Editing a minibinder against a bacterial DUF4926 domain-containing protein

Target sequence: MNFKELETVVLNRDLPEHRLRQGDLGAVVHVYEPDGLEVEFVSASGKTEALVTLKSSDVRAVADGDLVAVRRLDRSA

Starting binder sequence: QSIKERMKDFLLELMKEEFGDEKDEEARSKFIEFFEENFGDIDDYDSDDVQFIIFLKTKAFFRKIKRELEQ

Folding the sequences together gives this model.
Amino acid sequence: MNFKELETVVLNRDLPEHRLRQGDLGAVVHVYEPDGLEVEFVSASGKTEALVTLKSSDVRAVADGDLVAVRRLDRSA
Amino acid sequence: QSIKERMKDFLLELMKEEFGDEKDEEARSKFIEFFEENFGDIDDYDSDDVQFIIFLKTKAFFRKIKRELEQ
């Protein structure tokens, strides 16, 4: 599936090094040939939590039936 | 003032925080085009889900434009 800049995407796998989980929402900042995406994930307060280069297989588009849910990030121990 | 206009004003204030004064006019023009192209058709600005999606896309837009203006 081809994605474009500024498209909202949903993470299809966990990224524990970034404290991200499957289901987290991000927006595409840049697209790399052939299947690379730079995706920005933002907290509800507006802080950039991660800016990650992913493969298009790592995400899916937001669908009309999706619900946006709040997930708290785990605190560092 | 409509919810749409209040949202646009709020995002413009965020843009000033991201870009500073020296690039404000060019970034503002690009933002207004972006906002109307991407969100002009939205009827339900009062939904928290819609507002977060708008915010998320706007943050990505700010990052993209910031890179373009700094080249």

All structures and binding outcomes below were computed, not measured.

Round 1. D49S+L56K+K57E changed the binder's third helix, where D49 lay against target V68, L56 covered target L25, G26, A27 and V42, and K57 grazed target L6, T8 and A27. With these edits, binding was expected to fall far below that of the starting design. No reliable pose emerged. Placing lysine's charge on a nonpolar patch may have been costly, though no edit was tested separately.

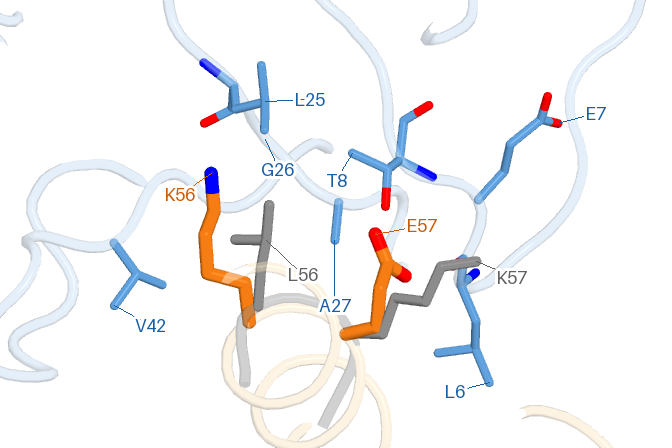
L56K+K57E overlaid on the earlier pose near target L6, L25, A27 and V42, with old side chains gray, new ones orange and target residues blue. Each close-up shows one of several predicted models, with close polar atoms joined by dashes; the discussion ignores those that don't recur across predictions.

Round 2. F10H replaced a first-helix residue that had no stable target contact. Following this edit, the modelled complex was about equally stable. Histidine made no lasting contact either, which probably explained the indifference, and the starting sequence remained the working design.

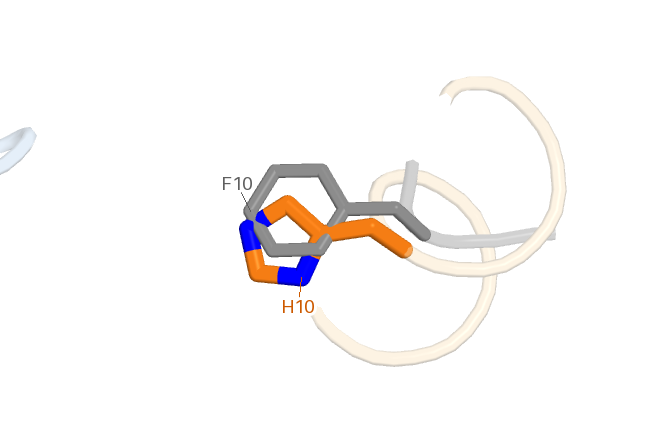
F10H, with no target residue near enough to draw.

Round 3. D49L+K57H+K59F+R67Q revisited D49 and K57 and altered two polar anchors. Binder K59 rested on target V42 and hydrogen-bonded to the target's G46 backbone, while R67 formed a salt bridge with target E38. The edits were predicted to make the binder far less potent, and its placement became uncertain. Phenylalanine could not donate lysine's hydrogen bond, nor could glutamine supply arginine's charge, so either loss may have contributed.

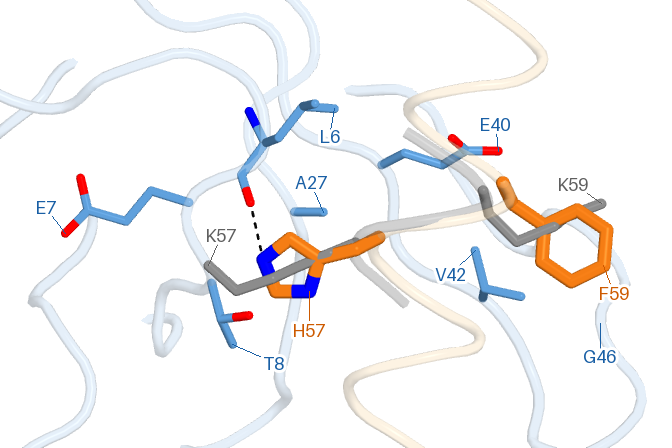
K59F+K57H near target L6, T8, V42 and G46.

Round 4. F34Y+K59L+F61I altered K59 along with two phenylalanines, on the second and third helices, that both leaned on target L6. The variant was expected to bind much less tightly than the working design and had no dependable pose. Disturbing the aromatic cover over L6 while removing lysine's amino group was a plausible cause.

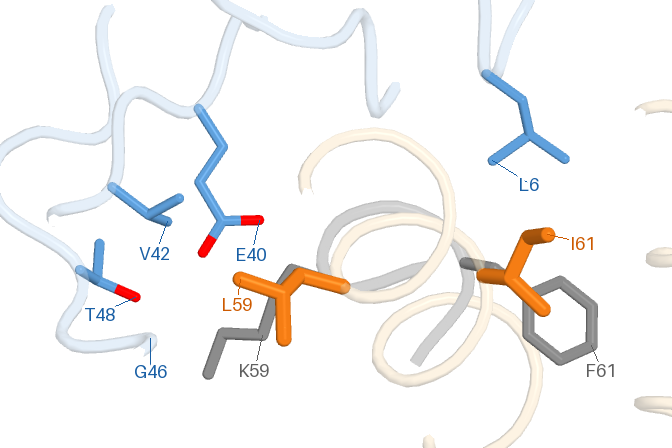
K59L+F61I near target L6, V42 and G46.

Round 5. L56W+K57V+A60M changed the middle of the third helix, where L56 covered the target's L25–A27 stretch and V42, K57 brushed the surface, and A60 sat on target A27. With these edits in place, predicted engagement was far worse, and the binder found no convincing position. Tryptophan and methionine may have been too bulky for a helix lying so close to the target's strands.

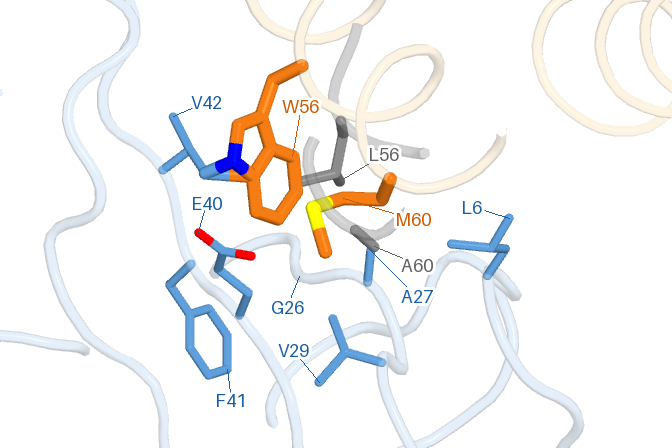
L56W+A60M near target G26, A27, V29 and V42.

Round 6. F55I replaced a third-helix ring that rested on target V42 and G46. Binding was expected to increase, and this variant became the working design. I55 only skimmed target A44 and G46, but binder K59 now packed against G46. The smaller side chain may have let its neighbours settle more comfortably beside this target loop.

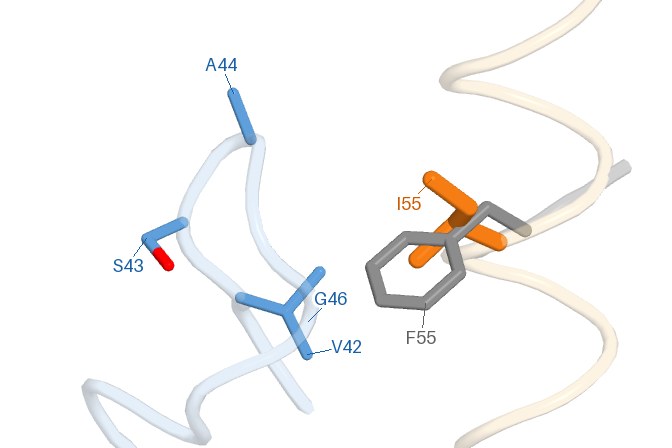
F55I beside target V42, S43, A44 and G46.

Round 7. L14A+I55R+L56I+F61M changed L14 and I55, both lightly touching the target's A44–G46 loop, together with the central L56 and F61, which lay on target L6. The modelled complex was much less stable, with no trustworthy pose. Isoleucine branches closer to the backbone than leucine and may have fitted position 56 poorly, but the other edits could equally have been responsible.

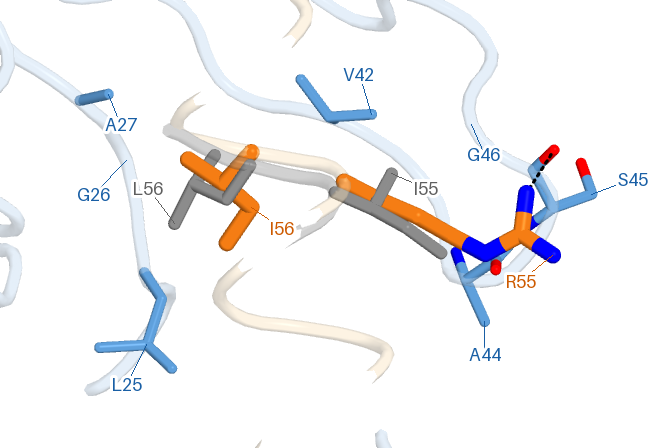
L56I+I55R near target L25, A27, V42 and the A44–G46 loop.

Round 8. F10H+E13S+K57R+R63T came next. In the working design, F10 grazed target S45, E13 had no steady contact, K57 hydrogen-bonded to the target's L6 backbone, and R63 lay across target V29 and L51 while pairing with E40. Predicted potency stayed about level, so the edits were not kept. H10 bonded to the S45 backbone, R57 preserved the L6 bond, and T63 retained V29 while hydrogen-bonding to E40. Binder K59 switched its bond from target G46 to T48, and A60 packed on target A27. These gains may have offset the lost salt bridge and L51 contact.

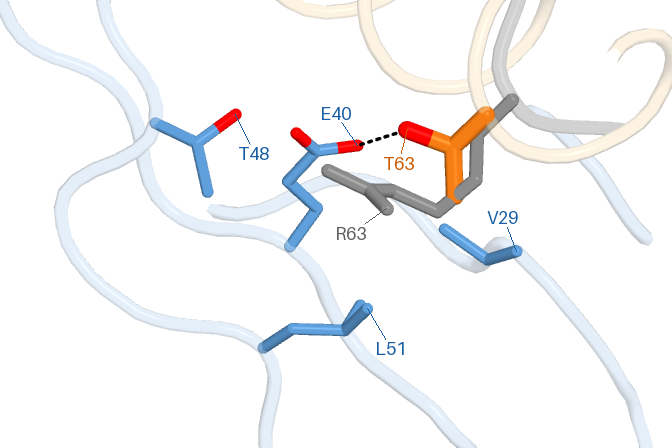
R63T near target V29, E40, T48 and L51.

Round 9. K30R+K57R+R63T+I65L paired the same edits at the L6-bonding K57 and the E40-pairing R63 with changes at two positions lacking steady target contact. The variant was expected to bind more tightly and became the working design. R57 and T63 behaved as in round 8, R30 and L65 stayed off the target, and binder K64 gained packing on target V29. That packing may have helped, but no single edit could be credited.

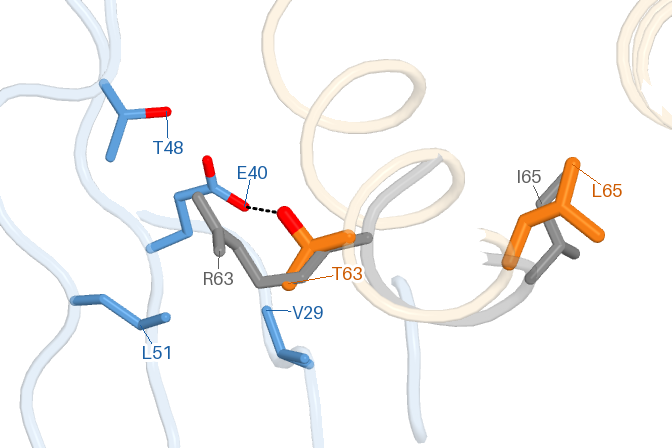
R63T+I65L, with target V29, E40, T48 and L51.

Round 10. F34Y+A60G+T63P changed F34 on target L6, A60 hovering near target L6, A27–V29 and E40, and T63, which touched V29 and bonded to E40. Modelled engagement was far worse, and no clear binding mode remained. Glycine and proline both tend to destabilize helices, so the main binding helix may have been disrupted.

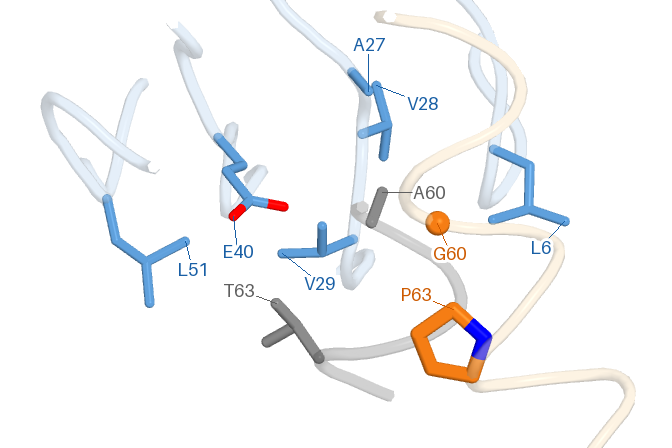
A60G+T63P near target A27, V29, E40 and L51.

Round 11. L56V+R57H+A60V altered L56 on the target's nonpolar patch, R57 at its L6 backbone, and the lightly touching A60. Binding was expected to decrease sharply. V56 no longer reached target L25, although H57 bonded to both L6 and T8, and V60 packed on target L6, A27, V29 and E40. Meanwhile binder F34 and F61 lost L6, and T63 lost V29. Valine at position 60 may have wedged the surfaces apart, gaining local contacts at its neighbours' expense.

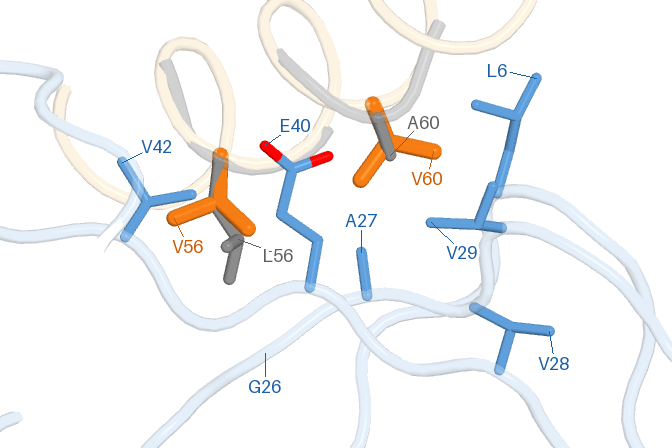
L56V+A60V against target L6, A27, V29 and V42.

Round 12. F10Y+E18S+F34M+A60V changed F10 near target S45, the non-contacting E18, F34 on target L6, and A60 close above the target's strands. The predicted complex was much less stable and lacked a credible pose. A60V was shared with round 11, which again suggested crowding, though losing the F34 ring could also have mattered.

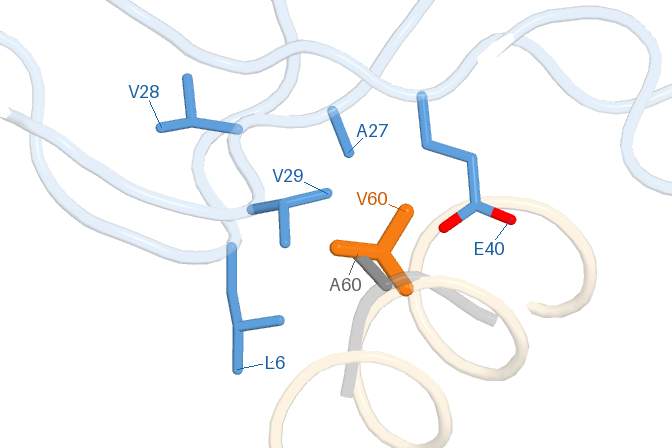
A60V near target L6, A27, V28, V29 and E40.

Round 13. M7L+F10H+D24L replaced F10, still just brushing target S45, and two residues with no steady target contact. The edits were predicted to make the binder more potent and were carried into the working design. H10 packed on S45 and bonded to its backbone. Binder K59 gave up packing on target G46 but gained a salt bridge with E40 and a hydrogen bond to T48. These polar links may have helped, yet F10H had brought no net gain in rounds 2 and 8, so L7, L24 or the earlier edits probably mattered too.

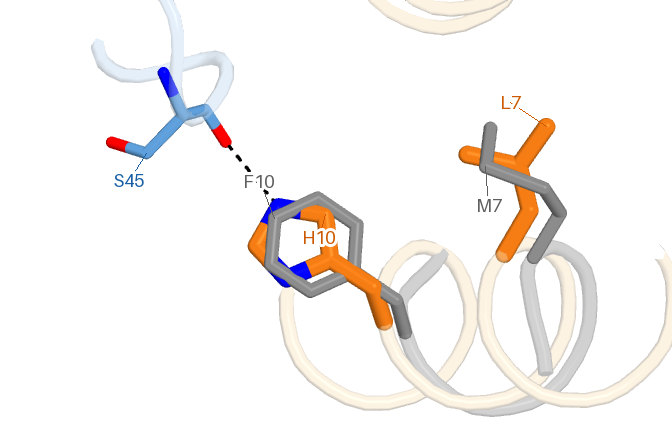
F10H+M7L, with target S45.

Round 14. L56V+K59H+T63K changed the central L56, K59 with its links to target E40, V42 and T48, and T63 at target V29 and E40. The variant was expected to bind far less tightly, and its pose was unresolved. Valine had fallen short of L25 in round 11, and histidine, shorter than lysine and mostly neutral, probably could not maintain the salt bridge.

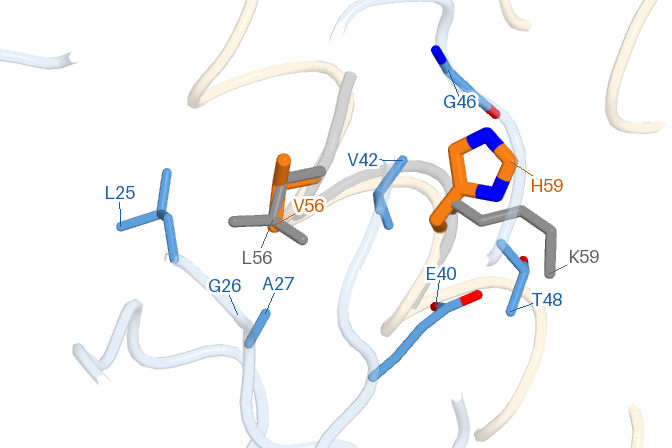
L56V+K59H near target L25, E40, V42 and T48.

Round 15. D49A+R57S+K59N+A60H altered D49 on target V68, R57 at the target's L6 backbone, K59 at target E40, V42 and T48, and the closely placed A60. Predicted engagement was far worse, with no reliable placement. Shortening both basic side chains may have broken their polar links, while histidine may have crowded position 60.

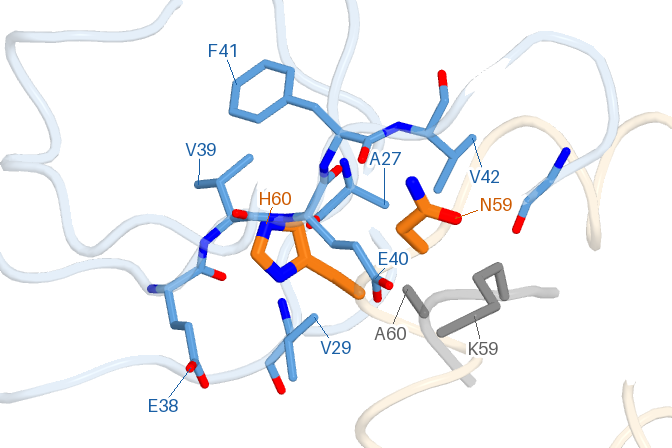
A60H+K59N overlaid on the earlier pose near target A27, V29, E40 and V42.

Round 16. D46E lengthened a binder loop residue that had no stable target contact. Binding was expected to stay about level, and the edit was not kept. Glutamate preserved the charge and also stayed off the target, so it probably changed little.

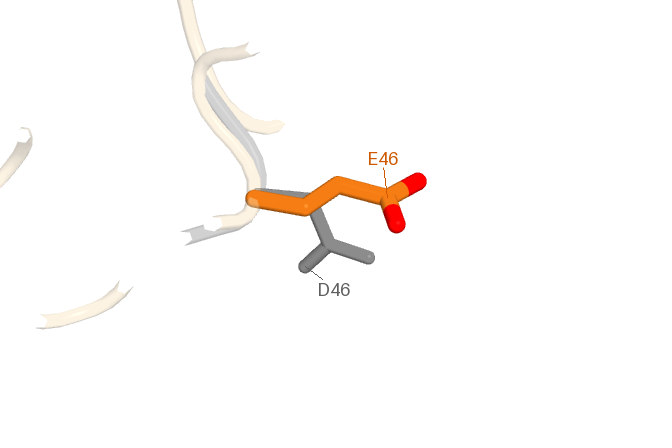
D46E, with no target residue close enough to show.

The best design was that of round 13, carrying M7L+F10H+D24L+K30R+F55I+K57R+R63T+I65L. It had a confidently modelled interface and was predicted to bind far better than the start.

Final binder sequence: QSIKERLKDHLLELMKEEFGDEKLEEARSRFIEFFEENFGDIDDYDSDDVQFIIILRTKAFFTKLKRELEQ

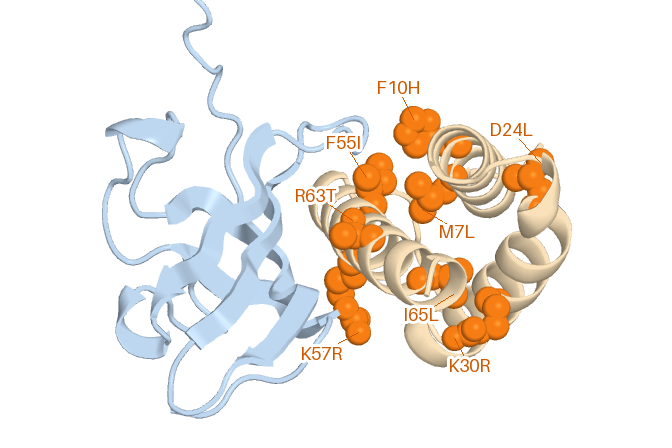
The final complex, with the target pale blue, the binder pale orange and side chains that differ from the start as orange spheres.

For this target, the predictions favored a helix lying close against a nonpolar strand surface. Binder F52 and L56 covered the patch around target L25 and V42, while F34 and F61 covered target L6. Position 60 appeared to need a small, helix-friendly alanine, and isoleucine was preferred to phenylalanine at 55, the only gain traced to a single edit.

Around that core, the favored design used long basic side chains: R57 for the target's L6 backbone, K59 for E40 and T48, K64 for E5, and R67 for E38. Binder T63 bridged target V29 and E40, H10 and L14 met the target's S45–G46 loop, and D49 lay against target V68.

The predictions argued against replacing L56, K59, A60 or the phenylalanines over L6, and against helix breakers in the binding helix. Those changes always came in combination, so their individual costs remained uncertain.